The target is a YbaB/EbfC family nucleoid-associated protein from Saccharothrix.

Target sequence, possibly one domain of the protein: MDPAAYRRLADHLRAVRQGMAGIRASADSPDGLITATVDARGELLDLELNPRVYRDPDADGLSGRIVATVAEATRLAQDQVAALTKRLMP

Starting nanobody, numbered sequentially along the chain: QVQLQESGGGLVQAGGSLRLSCAASAAISDFKRVGWYRQAPGKERAAAAAAHSTGSTSAADSVKGRFTISRDNAKNTVYLQMNSLKPEDTAVYYCAAFTSYGGYSEYWGQGTQVTVSS

Backbone model:
Amino acid sequence: MDPAAYRRLADHLRAVRQGMAGIRASADSPDGLITATVDARGELLDLELNPRVYRDPDADGLSGRIVATVAEATRLAQDQVAALTKRLMP
Amino acid sequence: QVQLQESGGGLVQAGGSLRLSCAASAAISDFKRVGWYRQAPGKERAAAAAAHSTGSTSAADSVKGRFTISRDNAKNTVYLQMNSLKPEDTAVYYCAAFTSYGGYSEYWGQGTQVTVSS
């Protein structure tokens, strides 16, 4: 492999790795009471629950809304990863 | 103590546009989430649009494609651009900011009336 070509590949991979490390995506539930934030791998970094979620206690309903909100945040993070990869490694 | 002040509300015909402004007394970049919430007569306050410190934005399904949230960090101001307004968008619109630094905190403006006539 040409040394210059190897250096360019290494620089591209480093840029992708650095860009992915900074990816954060957030989503809200439709009622605005749940916010989830995930990283590039979809790992949950933060979960915010508005105190009003406790006004109508419904554990199954709440857990379902949380799961859906995390899934949406994960989808947004995946979109950011795809955009980054397309930009840096066309 | 953070203070939020809304402006830009008013009466507008259906199909029209309006831009709401929310001036904050503290740097809006310090909040995990800032957004616009609305309360129509006889209904509970509901989310309209939000901007997160991550750069992500969200909007209620009923306003997607019509409302756009943005911010000007230099002016500590959050905007809501409302296009293609409908009578059902009639509500009091509140600016709100949220943080969890030092515990959960939320700050609300006093609200601005938006009235959309047919």

Every structure and every verdict on binding here comes from computer prediction, and none has been measured.

## Step 1: T54N/S58W/T99E

In the binder's CDR2, T54 lies against target R24 and S26 and hydrogen-bonds to S26, while S58 hydrogen-bonds to target D28. T99, in CDR3, has no regular partner.

T54N/S58W/T99E is likely a large improvement, and the variant becomes the reference. N54 keeps the R24 contact and the S26 bond, and E99 stays off the target. W58 spreads over target A27, D28, S29 and L76 and bonds to the D28 backbone. Elsewhere, binder S56 reaches target A25, and binder K64 forms a salt bridge with target E72, although binder D61 brings a like charge near it. The broad indole ring is the most plausible source of the gain, but the three mutations are not separated.

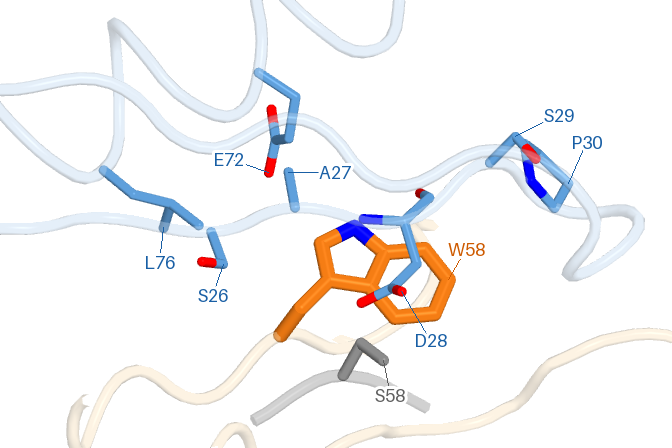
S58W beside target A27, D28, S29 and L76, with the old side chain gray, the new one orange and target residues blue. Throughout, dashed lines are the polar contacts of just the one model drawn; some don't hold up in repeat predictions, and the text doesn't count them.

## Step 2: S56Y/W58K/Y104H

Binder S56 touches target A25 and S26 and bonds to the S26 backbone, and W58 covers the patch around D28. In CDR3, Y104 hydrogen-bonds to target N50 and leans on P51.

This variant is predicted to bind much more loosely than the reference. It has no reliable pose, so new contacts cannot be read. A flexible lysine probably cannot replace the flat tryptophan surface, though the other two mutations may also cost something.

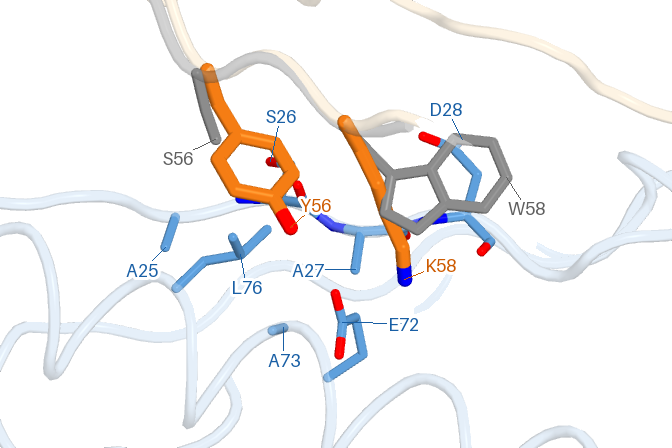
W58K and S56Y overlaid on the reference pose, near target A25 to D28 and L76.

## Step 3: K32S/N54V/W58F

K32, in the binder's CDR1, forms salt bridges with target D46 and E48. N54 bonds to target S26, and W58 to the D28 backbone.

With these mutations in place, the binder is expected to fall far short of the reference, and its placement is uncertain. Each plausibly removes a polar interaction: serine has no charge, valine has no hydrogen-bonding side chain, and phenylalanine lacks the indole NH.

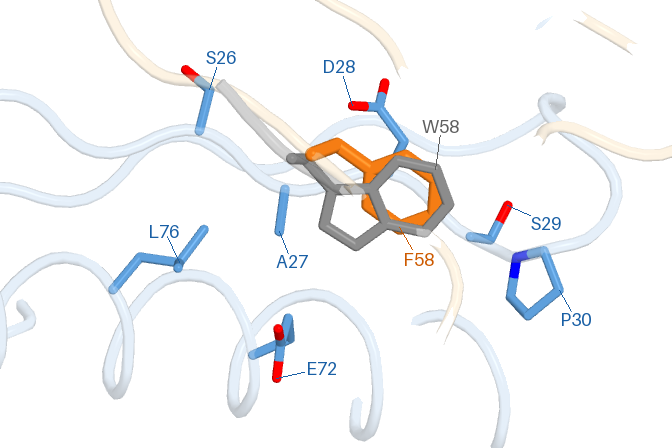
W58F overlaid on the reference pose, near target A27, D28, S29 and L76.

## Step 4: N54L/S100T

Binder N54 sits against target R24 and bonds to S26, while S100 in CDR3 only grazes target E48.

N54L/S100T is likely a major setback, and no dependable complex emerges. Leucine is close to asparagine in size but cannot make its hydrogen bond. Because S100 contributes so little contact, position 54 is the stronger suspect, although threonine could also disturb CDR3.

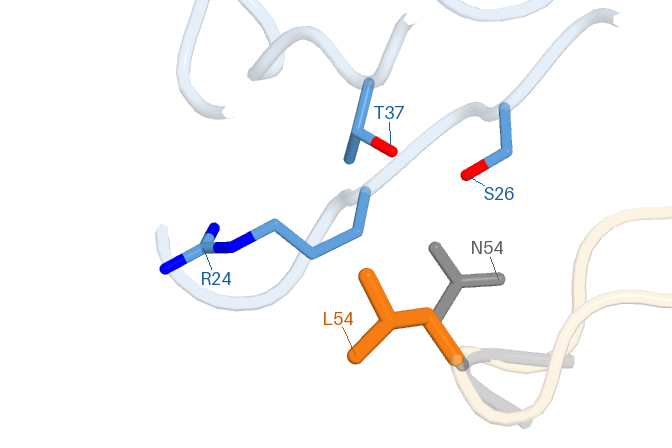
N54L overlaid on the reference pose, near target R24, S26 and T37.

## Step 5: R33L/T57L/W58E/Y104Q

R33, in the binder's CDR1, bridges to target D28 and E48 and hydrogen-bonds to T35. T57 brushes target S26 and L76, W58 covers A27 to S29, and Y104 meets N50 and P51.

Predicted binding is far weaker than the reference's, with no trustworthy pose. Removing a positive charge and adding a negative one near target D28 should be unfavorable, and two aromatic contacts go at the same time.

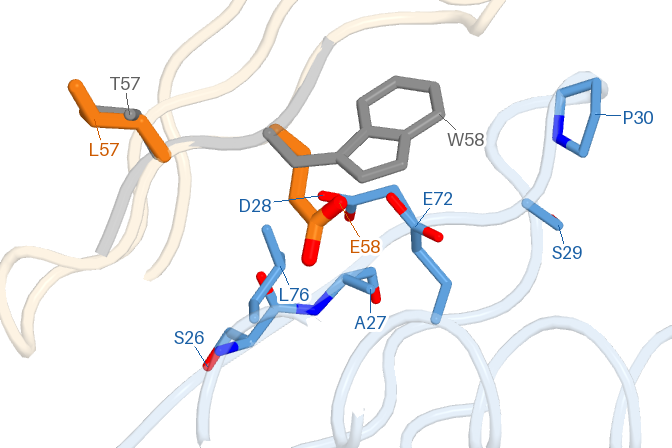
W58E and T57L overlaid on the reference pose, near target S26 to P30, E72 and L76.

## Step 6: A59Y/F98R

Neither binder A59, in CDR2, nor F98, in CDR3, makes a lasting contact with the target.

With A59Y/F98R in place, the binder is predicted to outperform the reference, and it takes over that role. Y59 remains off the target, but R98 hydrogen-bonds to target T35 and forms a salt bridge with E48. Binder Y37 gains a contact with target G32, while binder K32 loses its bridge to D46 and binder E106 its bond to N50. A long, positive side chain suits this polar, acidic surface and probably explains the gain, though an indirect effect of Y59 remains possible.

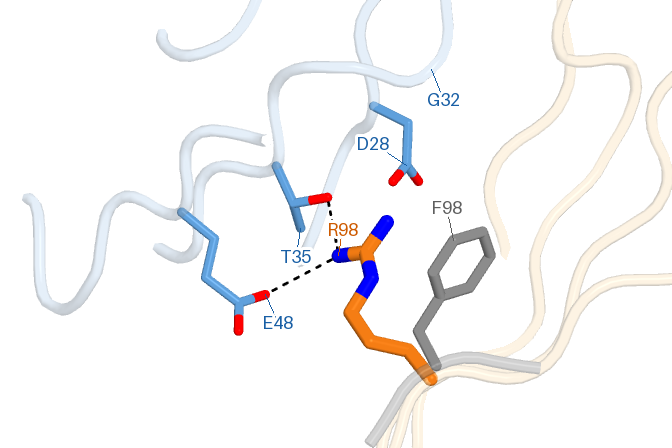
F98R with target D28, G32, T35 and E48.

## Step 7: N54D/Y104T/E106R

Binder N54 contacts target R24 and S26. Y104 rests on target N50 and P51 and bonds to N50, which binder E106 only skims.

N54D/Y104T/E106R is likely a large step backward, and the model cannot place it reliably. Aspartate might seem a good partner for target R24, but it gives up asparagine's hydrogen-bond donor. Threonine also removes the ring at 104, so the cause stays open.

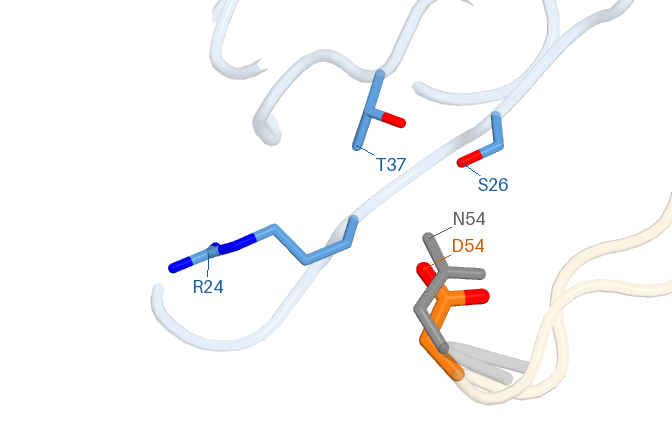
N54D overlaid on the reference pose, near target R24, S26 and T37.

## Step 8: V34M/Y101S/Y104W/S105T

Of these binder residues, only Y104 consistently engages the target, at N50 and P51. V34 lies in CDR1, and Y101 and S105 in CDR3.

The variant is predicted to bind more tightly and becomes the reference. W104 gives up the hydrogen bond to target N50 but lies across L33, E48, L49, N50 and P51. The other three new residues stay clear of the target, and binder Y37 loses its contact with target G32. Wider coverage of a partly hydrophobic patch probably outweighs the lost bond, although the accompanying mutations may help shape the loops.

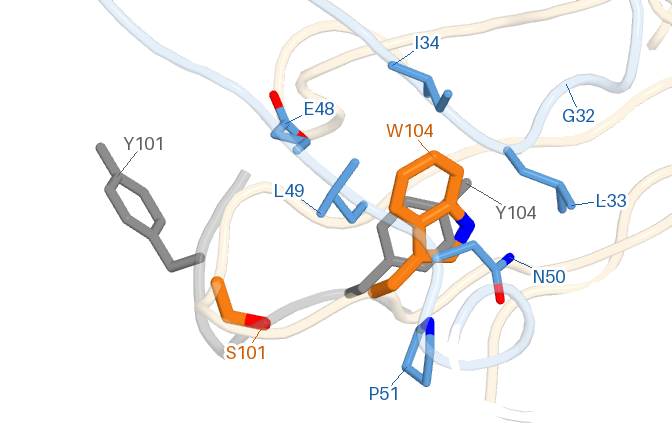
Y104W and Y101S, with target L33 and E48 to P51.

## Step 9: N54K/S56T

Binder N54 touches target R24 and bonds to S26. S56 lies along target A25 and S26 and bonds to the S26 backbone.

With N54K/S56T in place, the binder is expected to underperform the reference. T56 keeps the backbone bond and touches target A25 and Q80. K54 loses the S26 bond and hardly reaches R24. That loss, along with a positive charge beside an arginine, is the likelier explanation.

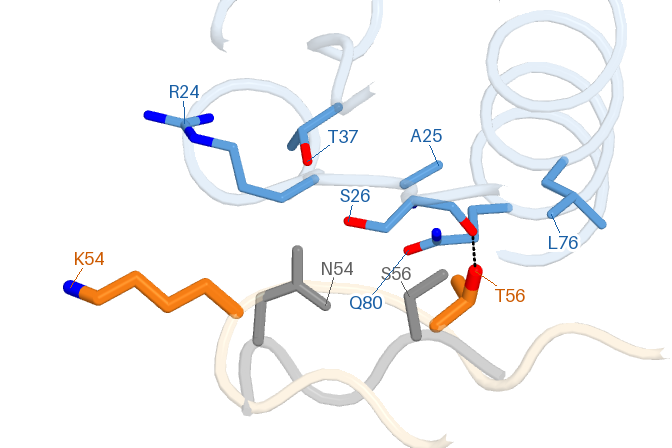
S56T and N54K, with target R24, A25, S26 and Q80.

## Step 10: N54F/W58N/R98F

Binder N54 bonds to target S26, W58 covers A27 to S29, and R98 engages T35 and E48.

N54F/W58N/R98F is likely a severe setback, and its pose is unresolved. It removes a hydrogen-bonding amide, a large ring and a salt bridge together. Phenylalanine at 98 is compatible with a bound pose in earlier designs, so that reversal alone probably does not account for the result.

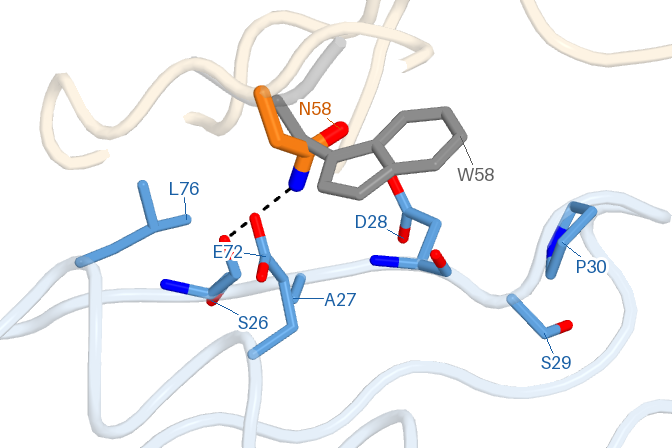
W58N with target A27, D28, S29 and L76.

## Step 11: R33Y/A50I/W58F

Three binder residues gather at target D28: R33 forms a salt bridge, A50 in CDR2 touches it lightly, and W58 bonds to its backbone while covering A27 to S29.

The variant is predicted to hold the target much more loosely than the reference does. Y33 only brushes target G32 and T35, and I50 presses against D28. F58 retains D28 and S29 but loses A27 and the backbone bond. Binder K64 trades its bridge with target E72 for a position near the like-charged R75, and binder S56 leaves A25. Renewed contacts from binder K32 to D46 and binder Y37 to G32 do not compensate. Surrounding the D28 carboxylate with nonpolar groups while removing its charged partner is probably costly.

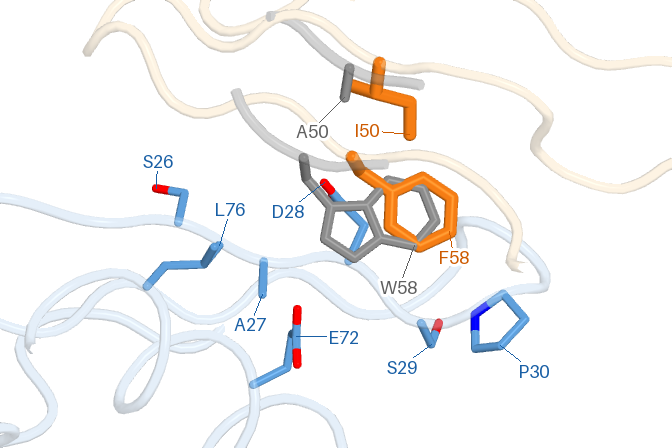
W58F and A50I, with target A27, D28 and S29.

## Step 12: W58N/S101G/W104Y

Binder W58 covers target A27 to S29, and W104 spans L33 and E48 to P51. S101 has no stable contact.

With these mutations in place, the binder is predicted to trail the reference by a wide margin. N58 bonds to the backbone of target S26 and D28 but loses S29. Y104 bonds to target N50 but loses L33 and E48, and G101 stays out of contact. Also gone are the backbone bond between binder A47 and target P30, the S56 contact with target A25, and the K64 bridge to target E72. Extra hydrogen bonds apparently cannot replace the surface of two tryptophans.

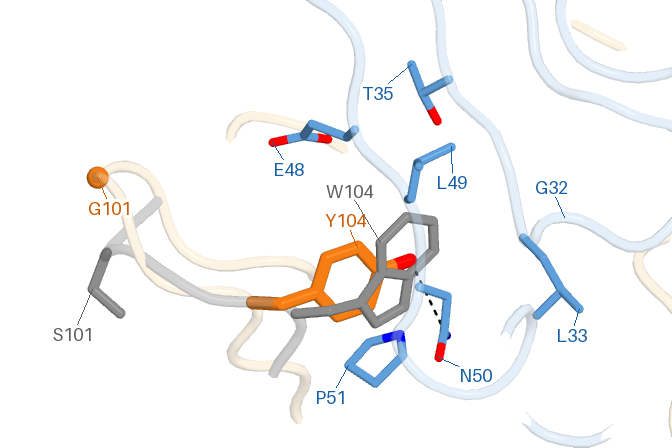
W104Y and S101G, with target L33 and E48 to P51.

## Step 13: S56Y/W104V

Binder S56 fits against target A25 and S26, bonding to the S26 backbone, while W104 covers the patch from L33 to P51.

S56Y/W104V is likely a large loss, and the pose shifts. V104 reaches only target P51. Y56 moves along the strand to S26 and A27 and bonds to the D28 backbone. Binder A47, N54 and W58 lose contacts with target P30, R24 and A27 respectively, while binder K32 regains D46 and binder E106 regains N50. Valine is probably too small for its patch, and tyrosine may be too bulky to preserve the CDR2 fit.

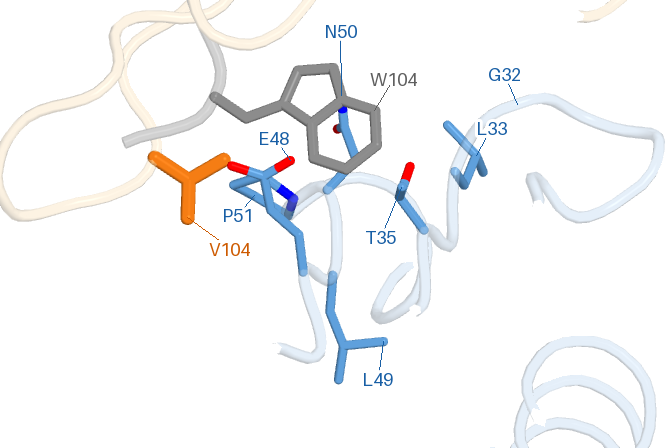
W104V with target L33 and E48 to P51.

## Step 14: H52G/W104V

H52, in the binder's CDR2, rests on target S26 and hydrogen-bonds to D28. W104 covers target L33 and E48 to P51.

Modelled binding is far looser than the reference's, and no credible pose is found. W104V still allows a pose in step 13, which suggests that H52 helps anchor the binder, although the two variants also differ at 56.

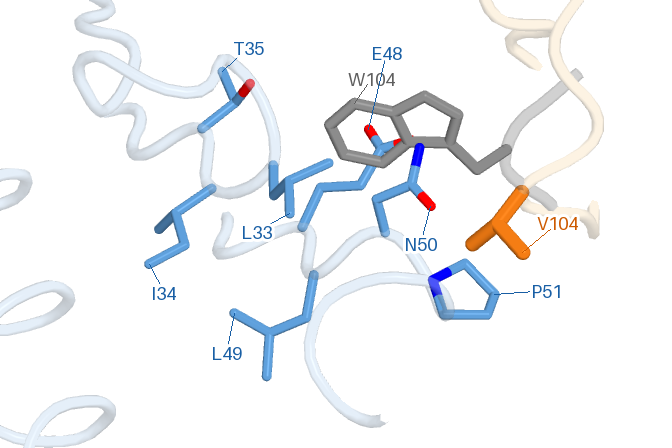
W104V with target L33, T35 and E48 to P51.

## Step 15: R33P/A50S/R98W

Binder R33 pairs with target D28, which A50 just reaches. R98 pairs with target E48 and bonds to T35.

With R33P/A50S/R98W in place, the binder is expected to fare much worse than the reference, and its position is undetermined. Both acidic target residues lose an arginine partner, and proline may also distort CDR1.

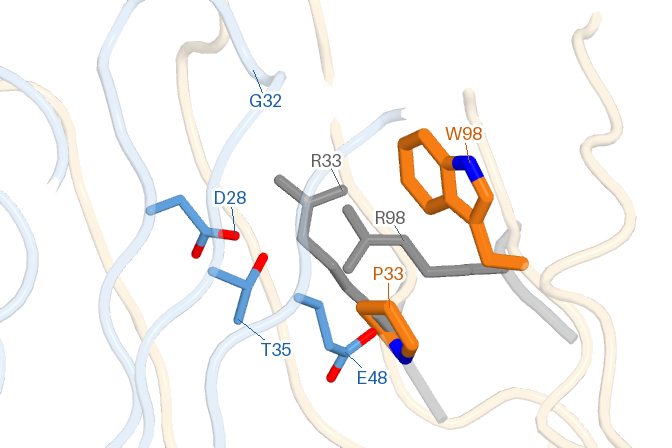
R98W and R33P overlaid on the reference pose, near target D28, T35 and E48.

## Step 16: K32N/W104Y

Binder K32 forms a salt bridge with target E48, and W104 lies over L33 and E48 to P51.

K32N/W104Y is likely a setback. N32 reaches target E48 with a neutral hydrogen bond, Y104 covers only L49 to P51, and binder Y37 regains target G32. The lost charge and the smaller ring may both contribute. The drop is milder than in step 12, which shares W104Y, consistent with W58N adding to the damage there.

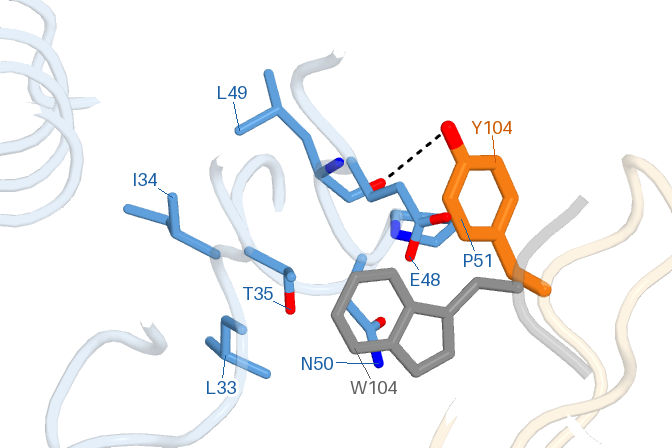
W104Y with target L33 and E48 to P51.

## What the predictions favor

The best design is the reference from step 8, which carries T54N/S58W/T99E, A59Y/F98R and V34M/Y101S/Y104W/S105T. It is predicted to bind far better than the starting nanobody, with a confidently modelled interface.

Final sequence: QVQLQESGGGLVQAGGSLRLSCAASAAISDFKRMGWYRQAPGKERAAAAAAHSNGSTWYADSVKGRFTISRDNAKNTVYLQMNSLKPEDTAVYYCAARESSGGWTEYWGQGTQVTVSS

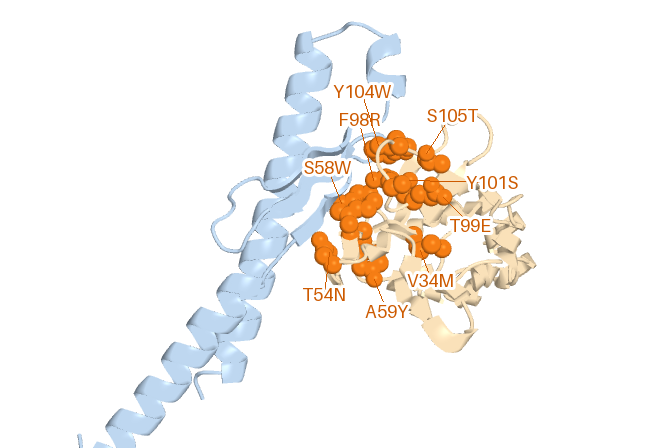
The final complex, with the target pale blue, the binder pale orange and side chains that differ from the start as orange spheres.

The predictions favor two large aromatic side chains on the binder: W58 over target A27 to S29, and W104 over target L33 and E48 to P51. They also favor positive charges facing the target's acidic residues, with binder R33 at D28, K32 and R98 at E48, and K64 at E72. Along target R24 to D28, compact hydrogen-bonding side chains fit best, namely binder H52, N54 and S56. Binder A47 adds a backbone bond to target P30.

The changes to avoid are shrinking either tryptophan, stripping the partners of target D28 or E48, placing a hydrophobic or charged residue at binder position 54, and adding bulk at 56. Every variant tested carries several mutations, so these preferences are inferred from recurring patterns and are less certain for any one substitution.